A lone tryptophan sits on a short helix at the edge of this binding site, beside a largely hydrophobic stretch of sheet that leads into the C-terminal tail. The target is a MoaD/ThiS family protein from the Terrabacteria group, and the binder is a helical miniprotein of 69 residues. All structures, and all verdicts on whether binding rises, falls or holds, are computed rather than measured.

Target sequence: MQIEVSIPSMLRDCTKGKVKFPLEAQMLDEAISQIIIDYPLLRVHLYTESGELRKHVLIFYNDESIAWLERLDIPLQAGDRIMVFQAVSGG

Starting binder: MSERARRARIIGRIARVVAELARERGGDDRYEVMEELAQQFLEMMKEAPLPEAEPAARSFVRELRRLFQ

A model of the two together, with the target as the first chain:
Amino acid sequence: MQIEVSIPSMLRDCTKGKVKFPLEAQMLDEAISQIIIDYPLLRVHLYTESGELRKHVLIFYNDESIAWLERLDIPLQAGDRIMVFQAVSGG
Amino acid sequence: MSERARRARIIGRIARVVAELARERGGDDRYEVMEELAQQFLEMMKEAPLPEAEPAARSFVRELRRLFQ
Repeated sequence: MQIEVSIPSMLRDCTKGKVKFPLEAQMLDEAISQIIIDYPLLRVHLYTESGELRKHVLIFYNDESIAWLERLDIPLQAGDRIMVFQAVSGG
Repeated sequence: MSERARRARIIGRIARVVAELARERGGDDRYEVMEELAQQFLEMMKEAPLPEAEPAARSFVRELRRLFQ
């Protein structure tokens, strides 16, 4: 399934200048992992060294934060969106 | 209600929650982080259709309360 990923404009240097880009994946958890595979420079901004999502990073699947989903192995639909939010101030 | 009015309600709701959380915890660095996240959210919602933006705003408020309670 082709979905759309959006990131904060302040991170666009990590994505070759793109604030929106398409992504091919079948499952939501696969898609989240694929973002880092495609744009490895994002990893240090979104995840701690232990692999946990940073405290001030939010990831939305369509209209819902993934923090409230019971599981992430969810099949994607064409036209689904992933949105990333990240505060850069100290944290 | 017009689209402009509905988007203004999203902005107003988020601003109210940020102000509430800033008063409860008192901390200039926490206010700065919340405001930064809110600005990013509102920027992205300008490009999203209203049926997605309105429930996303509710989820975002829930995230702010979870993070900054």

The binder's second helix lies along the target's sheet and tail, while its third faces the stretch from target Leu58 to that tryptophan, Trp68. Each design makes one or two swaps in the reference, meaning the best binder so far, and is compared with it.

The first design, Glu52Ser, replaces a third-helix glutamate that forms a salt bridge with target Arg81. Predicted affinity is about the same, and the reference stays. The serine only grazes target Asp63, so the lost bridge seems to have been worth little, as is common for ion pairs exposed to water.

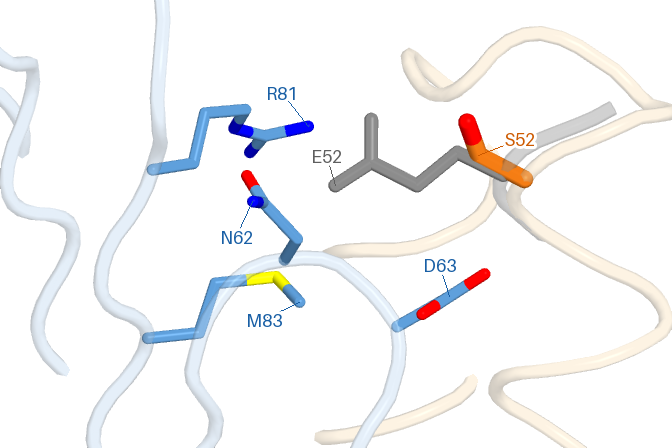
Glu52Ser, with the old side chain in gray, the new one in orange, and target residues including Asp63 and Arg81 in blue. Here and below, any dashes link polar atoms that lie close in one sampled model; the text goes by what most predictions agree on, which may be fewer bonds.

Glu36Gln/Ala48Gln alters a second-helix glutamate that rests on target Ala87 and hydrogen-bonds to Val88 and Ser89, and a loop alanine that scarcely reaches target Arg81. Predicted affinity increases, and this becomes the reference. Gln36 keeps the Ala87 contact and the bond to the Val88 backbone but lets go of Ser89, while Gln48 lies against Arg81 and hydrogen-bonds to it. The longer reach at 48 is a plausible cause, though either swap could be responsible.

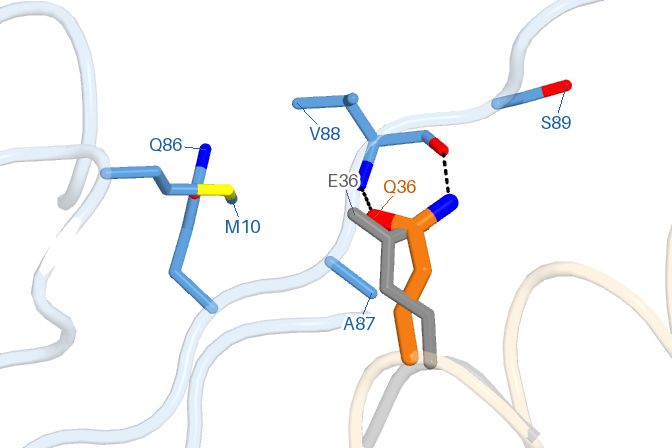
Glu36Gln beside target Ala87, Val88 and Ser89.

Asp29Glu lengthens a second-helix side chain that hydrogen-bonds to target Ser89. The result is a predicted loss. Glutamate makes the same bond, and binder Glu63, some way off, loses its contact with target Phe60. These contacts offer no clear explanation.

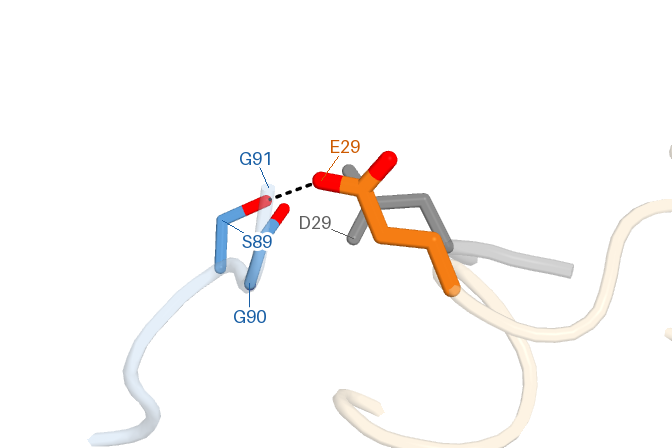
Asp29Glu near target Ser89, Gly90 and Gly91.

Asp29Leu/Glu63Arg replaces the same aspartate along with a third-helix glutamate, which touches target Leu58 and Phe60 and hydrogen-bonds to Ser65 and Trp68. Predicted affinity falls sharply. No reliable bound arrangement emerges, so new contacts cannot be read. Neither new side chain can accept hydrogen bonds as a carboxylate does, which may matter at either position.

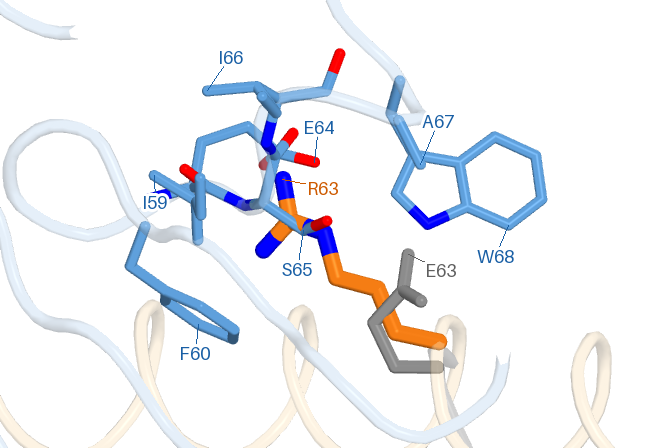
Glu63Arg, laid onto the earlier design's pose, with target Phe60, Ser65 and Trp68.

In Arg62Glu/Leu67Tyr, the outgoing arginine pairs with target Glu64 and leans on Trp68, and the leucine brushes target Lys55 and Leu58. A large predicted loss follows, again without a trustworthy model of the complex. Repulsion from target Glu64 and crowding by the tyrosine are both possible causes.

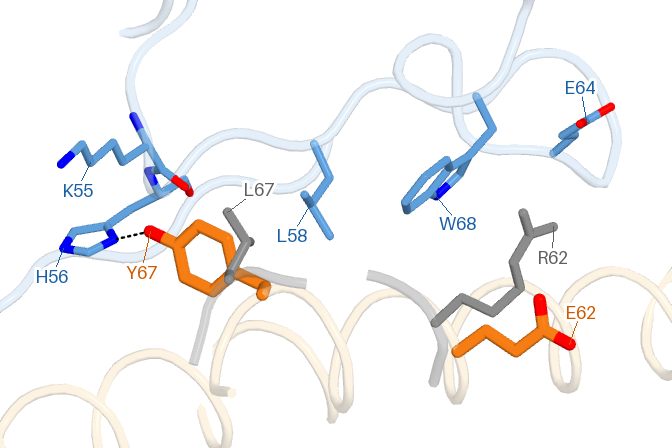
Arg62Glu and Leu67Tyr with target Lys55, Leu58, Glu64 and Trp68.

Val33Leu enlarges a second-helix residue lying against target His56, Ala87 and Ser89. It brings a predicted gain and is carried forward. Leucine keeps His56 and Ala87 and touches Val88 in place of Ser89. It probably fills the space beside the tail better, and it also suits a helix better than the beta-branched valine.

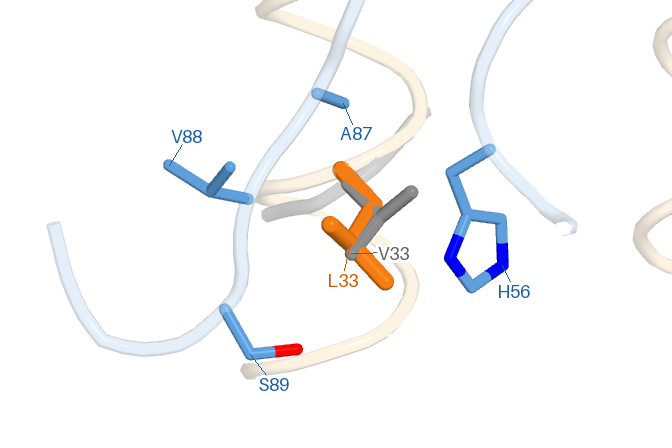
Val33Leu among target His56, Ala87, Val88 and Ser89.

Glu52Ser/Pro55Arg again removes the bridge to target Arg81, and also replaces a third-helix proline resting on target Asp63. Predicted affinity increases, and both swaps enter the reference. Ser52 makes only glancing contacts, whereas Arg55 keeps the packing on Asp63 and adds a salt bridge to it. Since Glu52Ser alone was neutral in the starting binder, the arginine is the likely source of the gain.

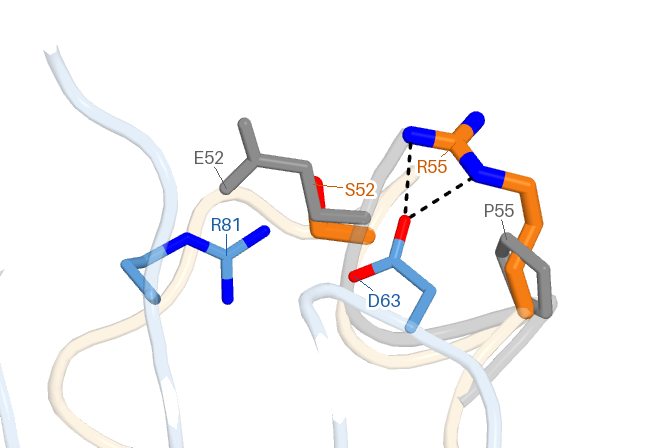
Glu52Ser and Pro55Arg with target Asp63 and Arg81.

Near the binder's C-terminus, Arg66Lys/Phe68Glu changes an arginine lying on target Trp68 and a phenylalanine lying on target His56. Predicted affinity decreases steeply. The lysine still meets Trp68, but the glutamate finds no lasting partner. Losing the aromatic contact with His56 is the more visible explanation, although the lysine may share the blame.

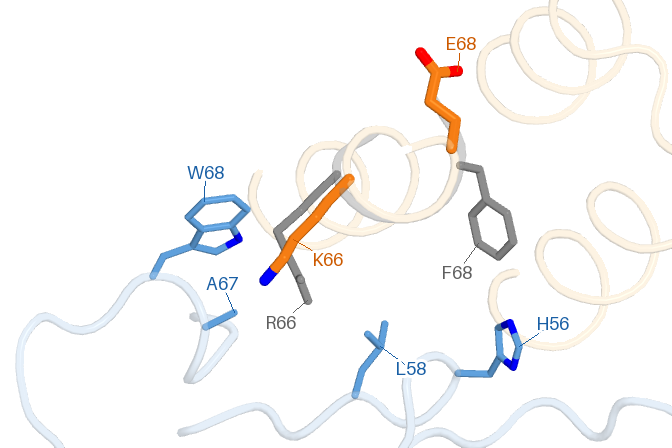
Arg66Lys and Phe68Glu with target His56 and Trp68.

Tyr31Glu/Leu67Ile swaps a second-helix tyrosine that has no stable contact with the target, and the leucine that skims target Lys55 and Leu58. Predicted affinity holds level, and neither swap is kept. Glu31 also stays off the target, Ile67 settles against Lys55, and binder Asp29 gains packing on target Ser89. Added contacts evidently need not add predicted affinity.

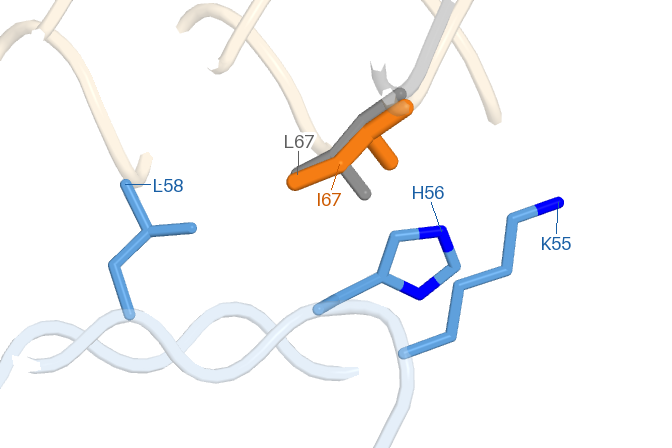
Leu67Ile beside target Lys55, His56 and Leu58.

Met45Leu replaces a second-helix methionine that sits against target Met83. This design shows a predicted loss. Leucine no longer holds that contact, binder Met44 slips from target Ser6 and Ile7, and binder Gln48 loses its hydrogen bond to Arg81. New contacts elsewhere, including a bridge from binder Glu47 to Arg81, do not compensate. Methionine's long, unbranched chain may be needed to reach the sheet.

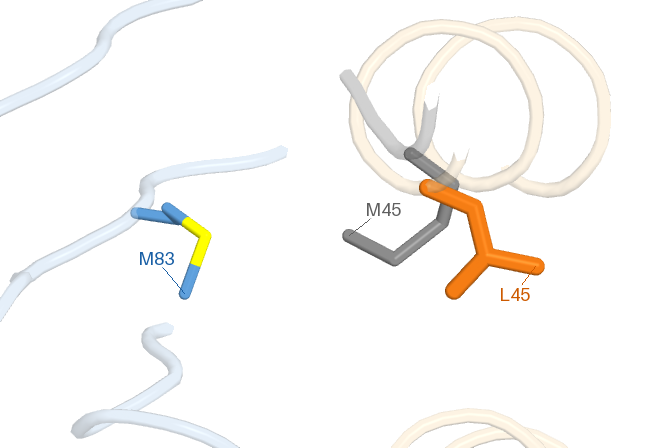
Met45Leu opposite target Met83.

Leu37Phe puts a ring in the middle of the second helix, where leucine touches target Leu58, Phe85, Gln86 and Ala87. Predicted affinity decreases. Phenylalanine keeps all those partners and adds His56, so the contacts alone do not account for the result. Perhaps the ring is too bulky for a space that leucine already fills.

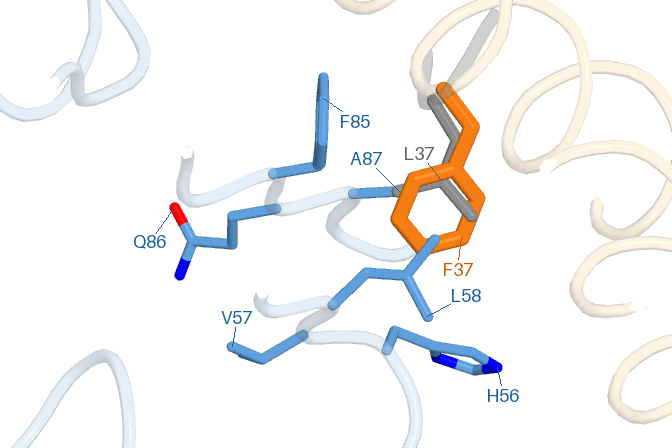
Leu37Phe among target His56, Leu58, Phe85, Gln86 and Ala87.

Gln36Pro/Arg66Gln changes the glutamine that touches target Ala87 and bonds to the Val88 backbone, together with the arginine on target Trp68. The predicted loss is large. Pro36 hardly reaches Val88, and although Gln66 still touches Trp68, binder Glu63 loses its hydrogen bond to that ring. Proline lacks a backbone NH and may distort the helix, but the two swaps cannot be separated.

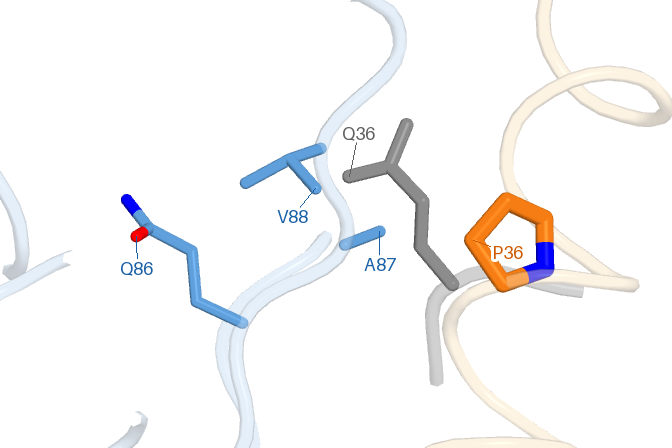
Gln36Pro beside target Gln86, Ala87 and Val88.

Gln48Asp/Ser59Ala alters the loop glutamine bonded to target Arg81, and a third-helix serine that touches target Phe60 and Glu64 and bonds to the Ser65 backbone. Predicted affinity goes down. Asp48 forms a salt bridge with Arg81 but gives up the packing, and Ala59 keeps its packing without the hydrogen bond. Either sacrifice could outweigh the new ion pair.

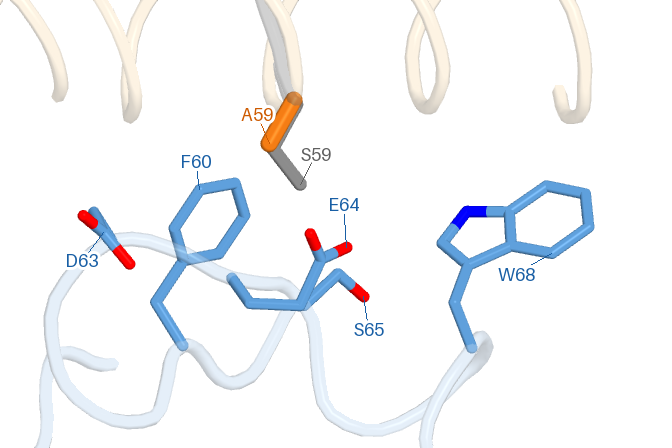
Ser59Ala with target Phe60, Glu64 and Ser65.

Glu63Lys reverses the charge of the residue that lies on target Leu58 and hydrogen-bonds to Ser65 and Trp68. Predicted affinity drops far below that of the reference. Lysine rests against Leu58, Ala67 and Trp68 but makes neither bond. The serine hydroxyl and indole NH probably need an acceptor here, a reading that also fits the large loss in the design containing Glu63Arg.

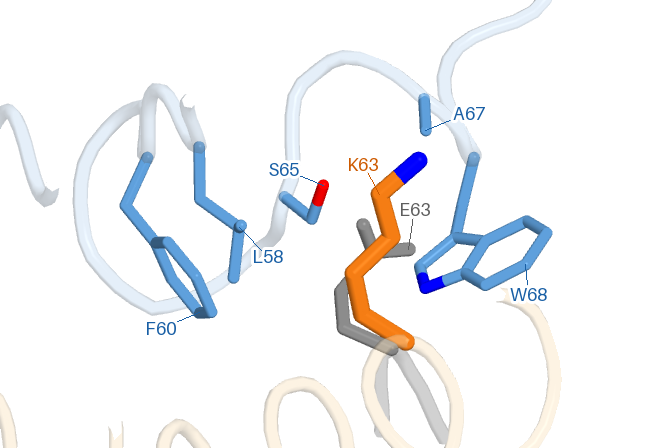
Glu63Lys with target Leu58, Ser65, Ala67 and Trp68.

Glu32Asp/Leu33Arg shortens a glutamate that just reaches target Gly90 and replaces the leucine set against target His56, Ala87 and Val88. The outcome is a predicted loss. Asp32 has no persistent contact, while Arg33 hydrogen-bonds to His56 and Ser89 and leaves Val88. Those bonds may not repay the cost of partly burying a charge, though the swap at 32 could also contribute.

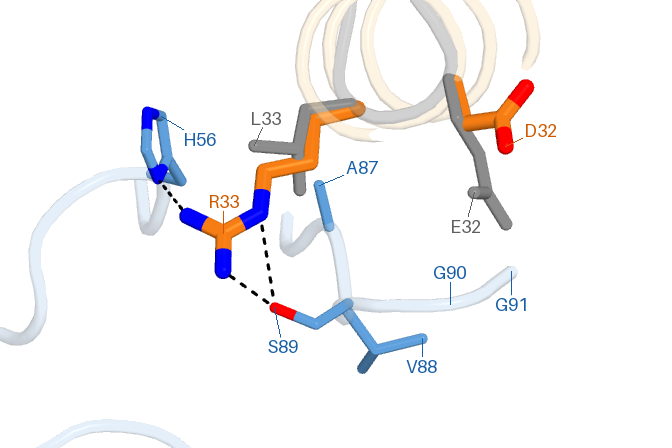
Glu32Asp and Leu33Arg with target His56 and the tail from Ala87 to Gly91.

Leu67Ile, now on its own, reshapes the side chain in light contact with target Lys55 and Leu58. Predicted affinity is essentially unchanged, and the reference stands. Isoleucine sits more firmly on both residues, yet as before, this edge position seems indifferent to which isomer it holds.

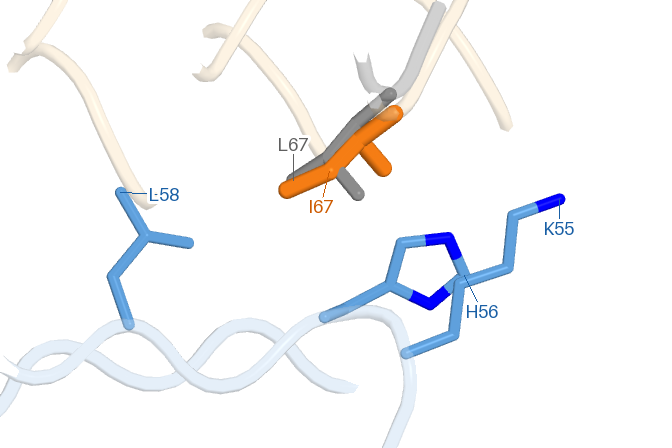
Leu67Ile as a single swap, with target Lys55, His56 and Leu58.

The best design overall is Val33Leu/Glu36Gln/Ala48Gln/Glu52Ser/Pro55Arg. It shows a large predicted gain over the start, and its interface is modelled with confidence.

Final binder: MSERARRARIIGRIARVVAELARERGGDDRYELMEQLAQQFLEMMKEQPLPSAERAARSFVRELRRLFQ

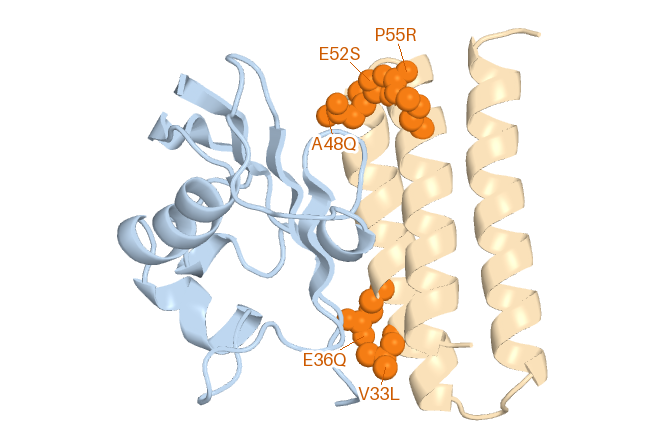
The whole final complex, with the target in pale blue, the binder in pale orange and the side chains that differ from the start as orange spheres.

Against this target, the predictions favor a hydrophobic core of well-fitted side chains. On the binder, that means leucine at 33 between target His56 and the tail, leucine rather than phenylalanine at 37, and methionine at 45 to reach target Met83. Binder Phe41, Met44 and Phe60 cover the rest of the sheet, and Gln40 bonds to the target's Gln86 backbone, though none of these was varied.

Around that core, they favor specific polar partners. The clearest is glutamate at binder position 63, accepting hydrogen bonds from target Ser65 and Trp68, followed by arginine at 55 opposite target Asp63. With less certainty, because the swaps came in pairs, they favor glutamines at 36 and 48 and keeping binder Ser59, Arg62, Arg66 and Phe68. Binder positions 31 and 52 tolerate the swaps tried, and 67 takes leucine or isoleucine.

The predictions argue most firmly against a positive charge at binder position 63, and also against lengthening Asp29. The paired swaps further suggest avoiding arginine at 33, proline at 36, and acidic side chains at 62 and 68.